The target is the 16S rRNA (guanine(966)-N(2))-methyltransferase RsmD from Clostridia.

Target sequence: MRIIGGKHKGRKLRSFDGTDVRPTSDRAREALFNIFQTKIFGCDFYDGFCGSGAVGIEALSRGANVVMTDISPLSVKLTNENLAMIAEKAEVAESDCLKYLSNTKKRFDIIFLDPPYATDLGKKALAVVSCRGLLKEGGFAIFESDKEYVEAFDEIAFIRSRKYGKAIFNIYGKK

Starting nanobody, numbered sequentially along its chain: DVQLVESGGGLVQPGGSLRLSCAASESLENIGVVAWYRQGPGEQRELVAVIIIDGSTAYADSVKGRFTISRDNAKNMVYLLMSNLRPEDTAVYYCNRSSRGPWGQGTQVTVSS

Predicted starting complex, target first:
Amino acid sequence: MRIIGGKHKGRKLRSFDGTDVRPTSDRAREALFNIFQTKIFGCDFYDGFCGSGAVGIEALSRGANVVMTDISPLSVKLTNENLAMIAEKAEVAESDCLKYLSNTKKRFDIIFLDPPYATDLGKKALAVVSCRGLLKEGGFAIFESDKEYVEAFDEIAFIRSRKYGKAIFNIYGKK
Amino acid sequence: DVQLVESGGGLVQPGGSLRLSCAASESLENIGVVAWYRQGPGEQRELVAVIIIDGSTAYADSVKGRFTISRDNAKNMVYLLMSNLRPEDTAVYYCNRSSRGPWGQGTQVTVSS
Repeated sequence: MRIIGGKHKGRKLRSFDGTDVRPTSDRAREALFNIFQTKIFGCDFYDGFCGSGAVGIEALSRGANVVMTDISPLSVKLTNENLAMIAEKAEVAESDCLKYLSNTKKRFDIIFLDPPYATDLGKKALAVVSCRGLLKEGGFAIFESDKEYVEAFDEIAFIRSRKYGKAIFNIYGKK
Repeated sequence: DVQLVESGGGLVQPGGSLRLSCAASESLENIGVVAWYRQGPGEQRELVAVIIIDGSTAYADSVKGRFTISRDNAKNMVYLLMSNLRPEDTAVYYCNRSSRGPWGQGTQVTVSS
């Protein structure tokens, strides 16, 4: 798994169980960052299900201020190892995403949500983002899923979905 | 504009129960998300519970397992069933679909022996 752009372009990141990053994952991550490439520098970015940190660290490499959370202590450990490998620091916390979003005093330009596909965690997170007003003006919440998700929220609006292989990015904007 | 009006608050003892009601001025089928918020004395307003149009719910950690949000589309009502109430649940409770307001008058819940 490699950082695609920014300060750390080309640096290799570790994955779970030492597996190499597949080209399809790199292409989906590149496509994701093309969605908001004009906003990423200097923005406040939240990665709510960070895993190995691949998305959050890509944002950091591109100049974002990043917060990453994951409920798994193994994910938090791996993310911190990857940050250390590139000599960077970011806020990484062992937390349930819904708990974090329900309690944070921060607002974000970009919120990225990649929960396990067989859960309702993504739609719950979007509802909390809307009900707590967690997006800044012009901000986006992106929910990665295996099916398009369209829902009417009060403070965020569905813009479009973009499909890259099995991944669908459901893009919501601040109203 | 949709109006949401809170009722059902009162004085209860610790461990007691209350059900708050949120009456909608329009069909709930046109309202994607409704939430309960609360504001304690000298505190910031905080999210308590959320219900989505499909019935999915989310709760603040402080109330999880004790509070239940529900909706009745036929009556245009959203409810908050509060069980095992504690003094720290004392607050004005508001229902809203937005963090920005406008806010209703709310309904006072006081938990005191």

All structures here are computer models, and every effect on binding is predicted from them rather than measured.

Round 1 makes the swap G32F in the binder's CDR1, and the modelled interaction gets weaker. G32 only grazes the target's loop residues E151 and A152. With phenylalanine there, the binder has no reliable placement, so no new contacts can explain the loss. The starting design is kept.

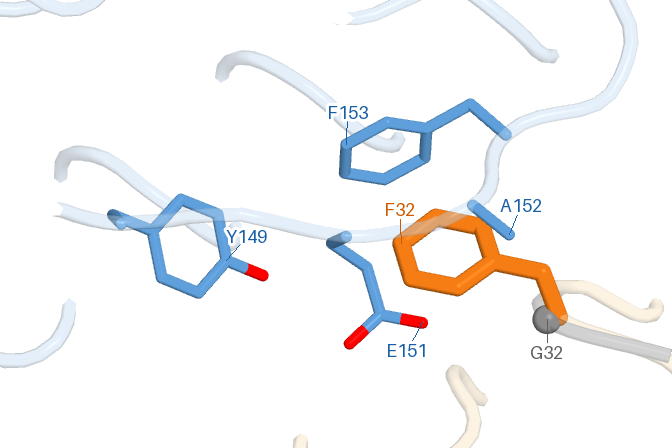
G32F laid onto the earlier pose, with the old side chain gray, the new one orange and target Y149, E151, A152 and F153 blue. The close-ups each come from a single predicted structure, whose polar contacts are dashed; a bond that most other predictions lack is treated as absent in the text.

Round 2 combines G32N+I52L+S99V, and the modelled interaction becomes much stronger. N32 rests against target E151 and hydrogen-bonds to the backbone of A152. In CDR2, L52 lies against target K123 and A127, as isoleucine did. In CDR3, V99 gives up serine's hydrogen bonds to target G133 and E155, stays against R132 and forms a backbone-to-backbone hydrogen bond with C131. Binder R100 loses its backbone bond to target E155. No single swap can take the credit, and all three are carried forward.

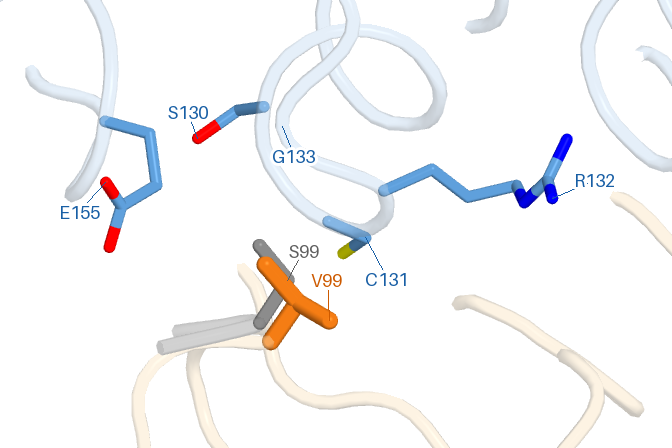
S99V beside target S130, C131, R132, G133 and E155.

Round 3 tries G101R in CDR3, which greatly strengthens the modelled interaction. Glycine had no lasting contact, whereas arginine forms a salt bridge with target D154, plausibly because a long, positive side chain suits this acidic loop. Elsewhere, binder L47 gains contact with target S102 and C131, and binder S56 hydrogen-bonds to target K123. Binder V50 leaves target C131, and binder R100 loses its salt bridge to target E155. R101 joins the best design so far.

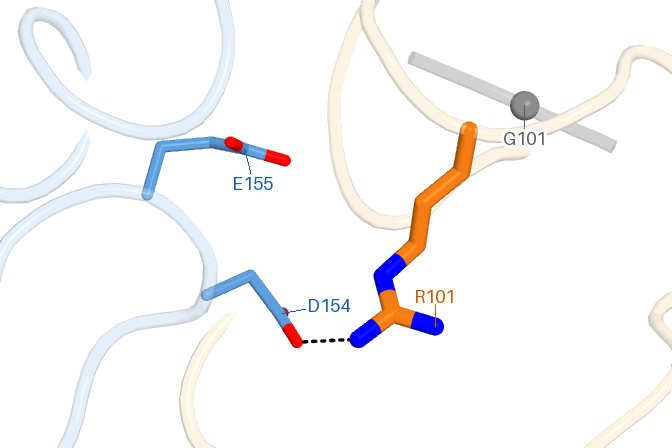
G101R beside target D154 and E155.

With A35G+D54R+R101K in round 4, the modelled interaction weakens. G35 loses alanine's faint touch on target C131. Reversing the charge at binder position 54 trades a salt bridge to target K123 for one to E151, and K101 meets target D154 without arginine's salt bridge. Binder S56 moves from target K123 to D120 and K124, while binder N32 comes off target E151. The lost charge pairs may matter, but no swap is isolated, and none is kept.

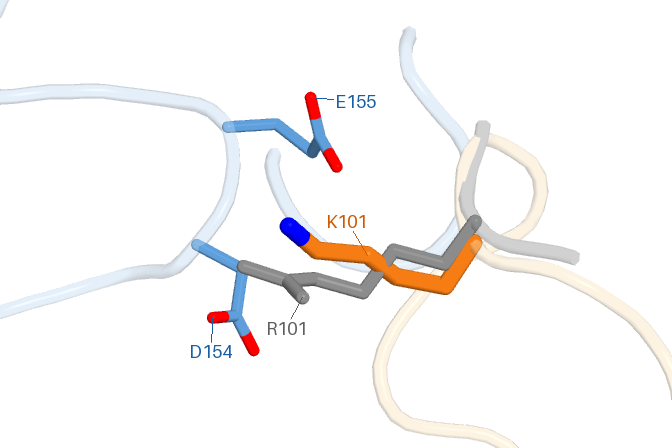
R101K next to target D154 and E155.

Round 5 introduces S98P in CDR3, and the modelled interaction is much weaker. Serine sits against target C131 and E155 and hydrogen-bonds to the latter. Proline removes the hydroxyl and restricts the backbone. Either could be responsible, although the variant gives no trustworthy pose to check. S98 stays.

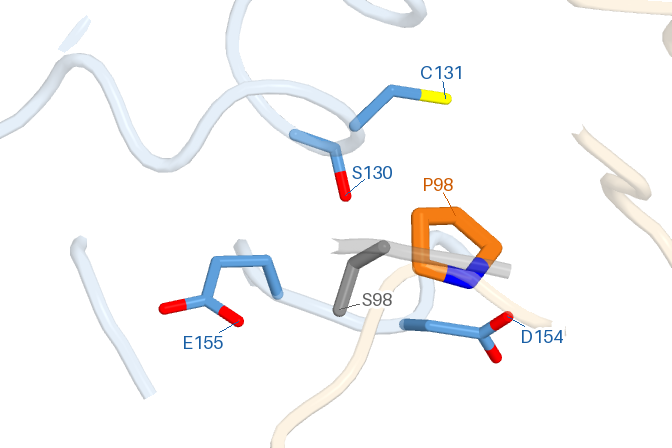
S98P with target S130, C131, D154 and E155.

In round 6, N32K+L52W+V99M sharply weakens the modelled interaction. These binder positions had met target E151 and A152, K123 and A127, and C131 and R132, respectively. Each replacement is larger, so crowding is possible, but the binder can no longer be placed with confidence and the cause remains open. The swaps are dropped.

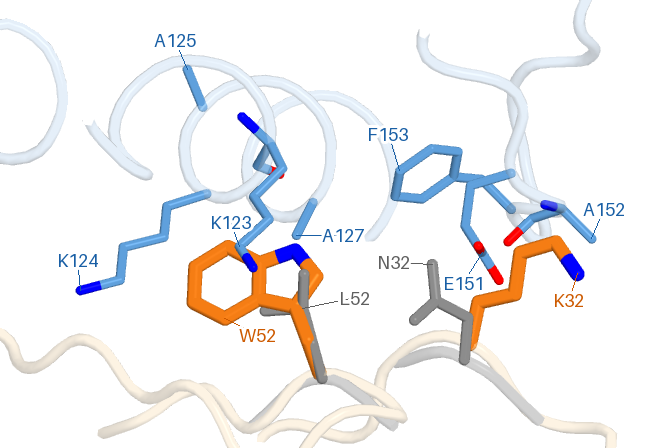
L52W and N32K laid onto the earlier pose, near target K123, A127, E151 and A152.

Round 7 makes A58V in CDR2, and the modelled interaction gets stronger. Alanine had no consistent partner, while valine reaches L98, K124 and V128 on the target's helices. Its branched side chain probably covers a hydrophobic patch formed by the leucine, the valine and the lysine's carbon chain. Although binder L47 loses contact with target C131, V58 is carried forward.

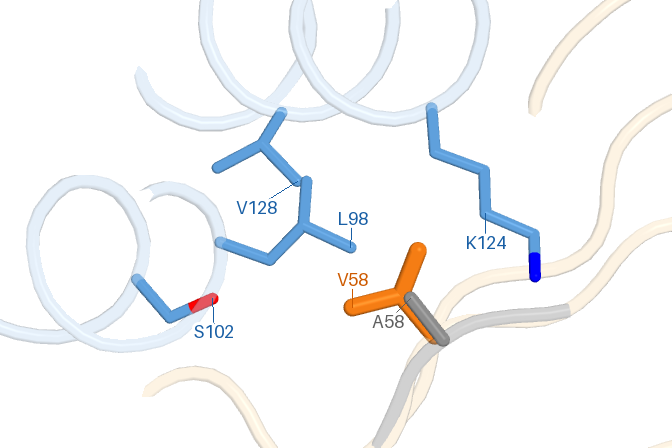
A58V among target L98, S102, K124 and V128.

L52K, in round 8, leaves the modelled interaction far weaker. Leucine offers a nonpolar surface to target K123 and A127. Lysine would bring a positive charge beside K123, so repulsion is a reasonable inference, though there is no dependable pose to confirm it. L52 is retained.

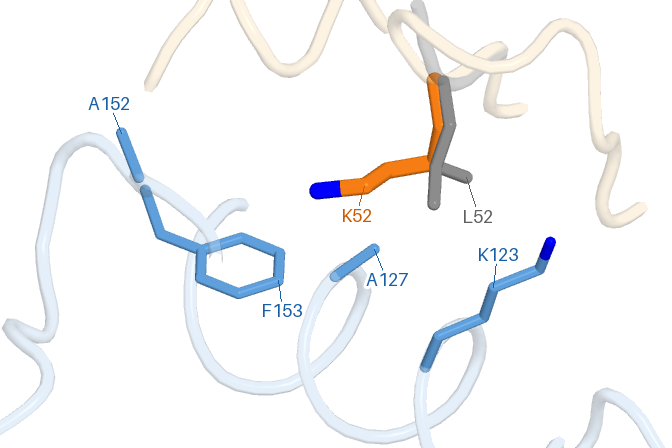
L52K laid onto the earlier pose, with target K123, A127, A152 and F153.

Round 9 tests N32Y, and the modelled interaction is essentially unchanged. Tyrosine lies against target E151 and A152 but lacks asparagine's hydrogen bond to the A152 backbone. Binder V33 gains contact with target C131, and binder R101 meets target D154 and forms a salt bridge with E155. Gains and losses seem to balance, and N32 stays.

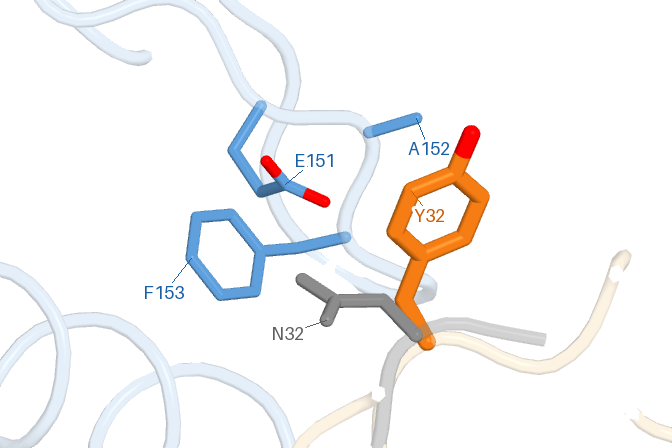
N32Y beside target E151, A152 and F153.

Round 10 brings N32I+V58I+R100N, with little change in the modelled interaction. I32 touches target E151 and F153 without the bond to A152, and I58 keeps target K124 but loses L98 and V128. Binder R100 had held a positive charge near the target's positive R107 and K174. N100 removes that charge and hydrogen-bonds to target E155 instead of G133. Relief here may offset losses elsewhere, and the best design so far stands.

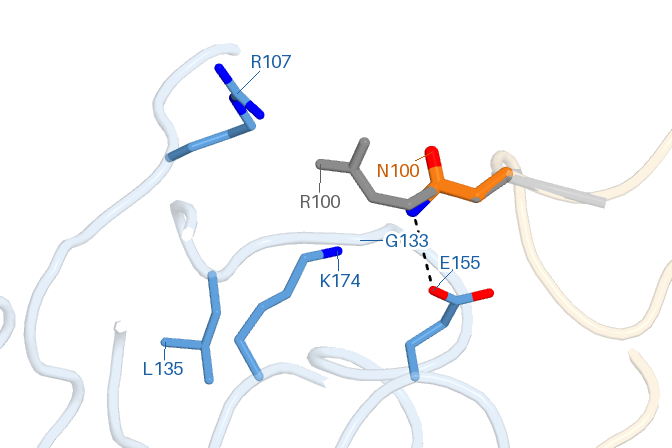
R100N among target R107, G133, L135, E155 and K174.

After R101I in round 11, the modelled interaction holds about level. In the best design so far, R101 now only brushes target D154 and E155, and isoleucine rests against D154. This suggests that the salt bridge seen in round 3 is dispensable and may not explain that round's large gain. R101 remains.

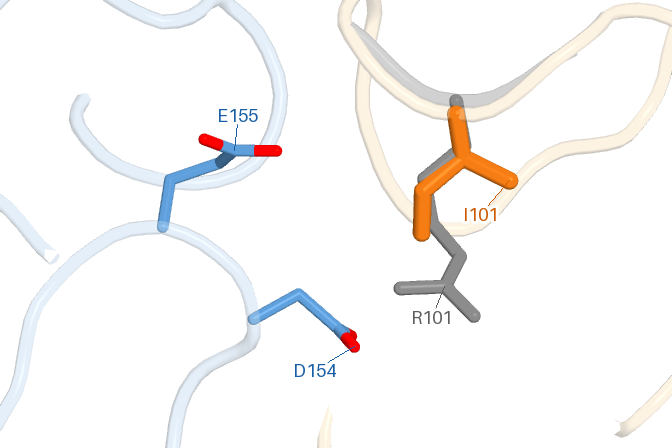
R101I near target D154 and E155.

Round 12 makes S56Q in CDR2, and the modelled interaction becomes much weaker. Serine's hydrogen bond to target K123 gives way to one from glutamine to K124, and the binder shifts. New contacts appear, including binder L47 with target N103, but binder N32 loses target E151 and A152, and binder V33 leaves target F153. The longer side chain seems to favor a pose that pulls CDR1 off this loop. S56 is kept.

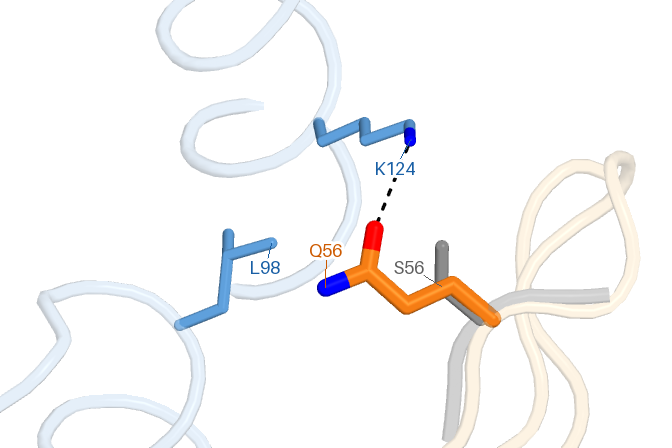
S56Q with target L98 and K124, the old binder laid onto the new pose.

V99P in round 13 makes no appreciable difference to the modelled interaction. Proline has no backbone NH to donate, and valine's hydrogen bond with target C131 disappears, but the ring nestles against C131, R132 and G133. Binder R100 moves away from target R107 and G133 and regains its backbone bond to E155. These adjustments may compensate, and V99 stays.

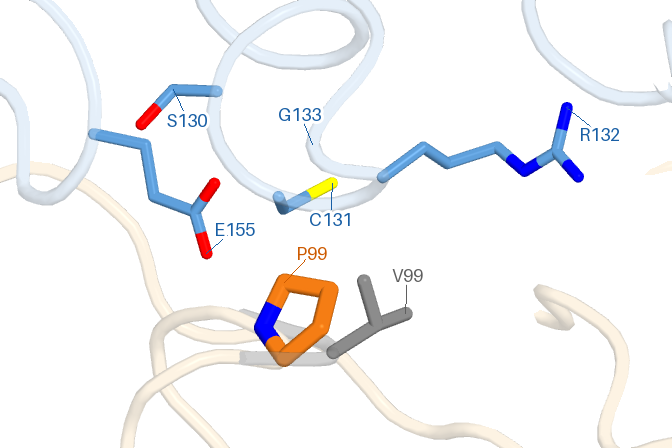
V99P alongside target S130, C131, R132, G133 and E155.

Round 14 combines N32Y+T57E+R100Y, and the modelled interaction stays about as strong. Y32 again exchanges a hydrogen bond for close contact with target A152. E57 keeps the bond to target K124, which uses the binder's backbone and so need not depend on threonine. Y100 retains contact with target G133 and E155 and replaces the like-charge approach to K174 with a hydrogen bond. Binder R101 engages target D154 and E155 more closely, while binder V58 loses target L98. The contacts do not clearly explain the lack of gain, and the swaps are not adopted.

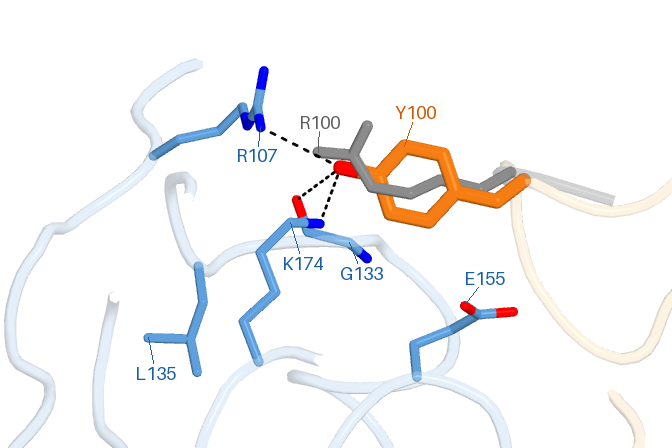
R100Y with target R107, G133, L135, E155 and K174.

In round 15, R100K leaves the modelled interaction much as it was. Lysine stays against target E155, losing both the hydrogen bond to G133 and the closeness to R107 and K174. A favorable contact and some repulsion probably disappear together. R100 is retained.

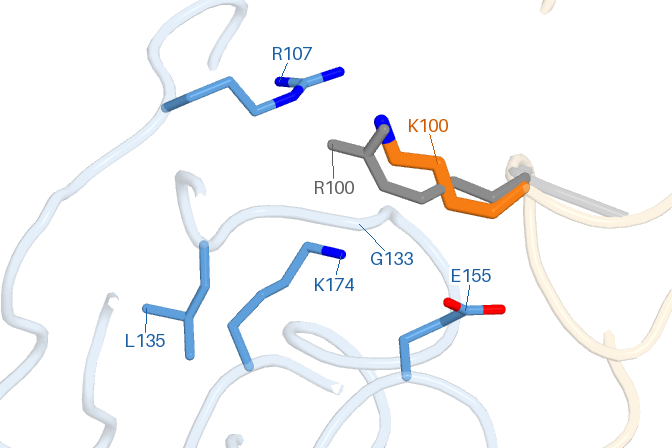
R100K near target R107, G133, L135, E155 and K174.

Round 16 tries L52H+R97G+S98T, and the modelled interaction weakens greatly. The swaps alter the leucine against target K123 and A127, remove the arginine that forms a salt bridge with target D154, and add a methyl group to the serine bonded to target E155. Any of these could hurt, and without a credible pose the contacts cannot tell them apart. None is carried forward.

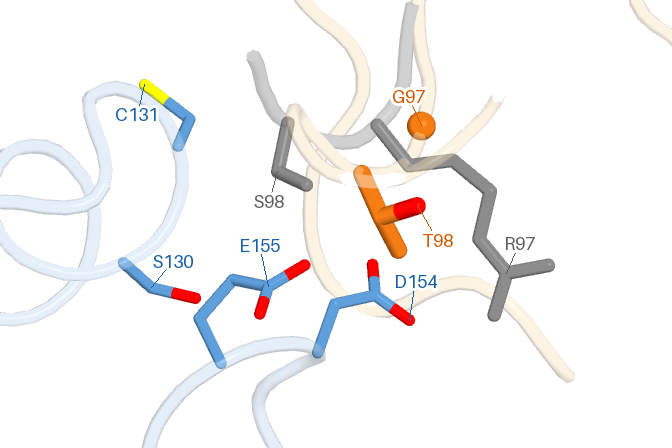
S98T and R97G laid onto the earlier pose, beside target S130, C131, D154 and E155.

The best design overall comes from round 7 and carries G32N+I52L+A58V+S99V+G101R. Its modelled interaction is much stronger than the starting design's, and its interface is predicted with confidence.

Final sequence: DVQLVESGGGLVQPGGSLRLSCAASESLENINVVAWYRQGPGEQRELVAVILIDGSTVYADSVKGRFTISRDNAKNMVYLLMSNLRPEDTAVYYCNRSVRRPWGQGTQVTVSS

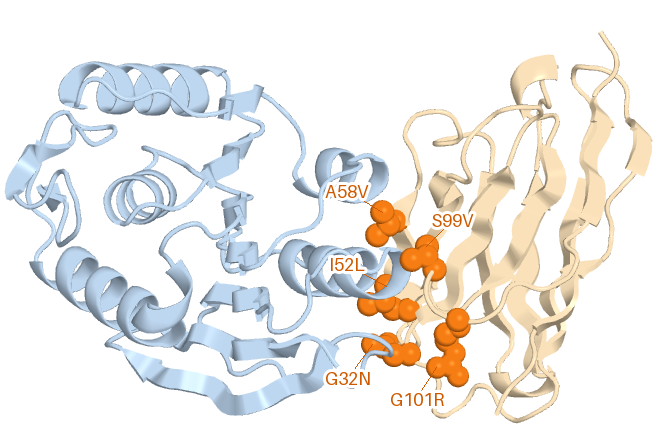
The whole final complex, with the target pale blue, the binder pale orange and the side chains that differ from the start as orange spheres.

Against the target's helices, the predictions favor medium-sized hydrophobic side chains bordered by polar ones. Binder L52 covers target K123 and A127, and binder V58 covers target L98, K124 and V128. The binder's acidic D54 and D61 pair with target K123 and K99, respectively, while its small S56 hydrogen-bonds to K123.

At the target's C131 and R132, the favored design uses framework Y37 and L47 together with V99, where proline is also tolerated. Along the target's acidic loop from E151 to E155, it places N32, nonpolar V33, positive R97 and the hydroxyl of S98. Binder position 101 is predicted to do far better with arginine than glycine, though isoleucine serves about equally. Position 100 accepts varied side chains, and position 32 accepts tyrosine, even though phenylalanine fares poorly there in the starting design.

The predictions argue against lysine at binder position 52, lengthening S56 to glutamine, and proline at 98. Reversing the charge of D54 or removing R97 also looks risky, although that evidence comes only from combined swaps.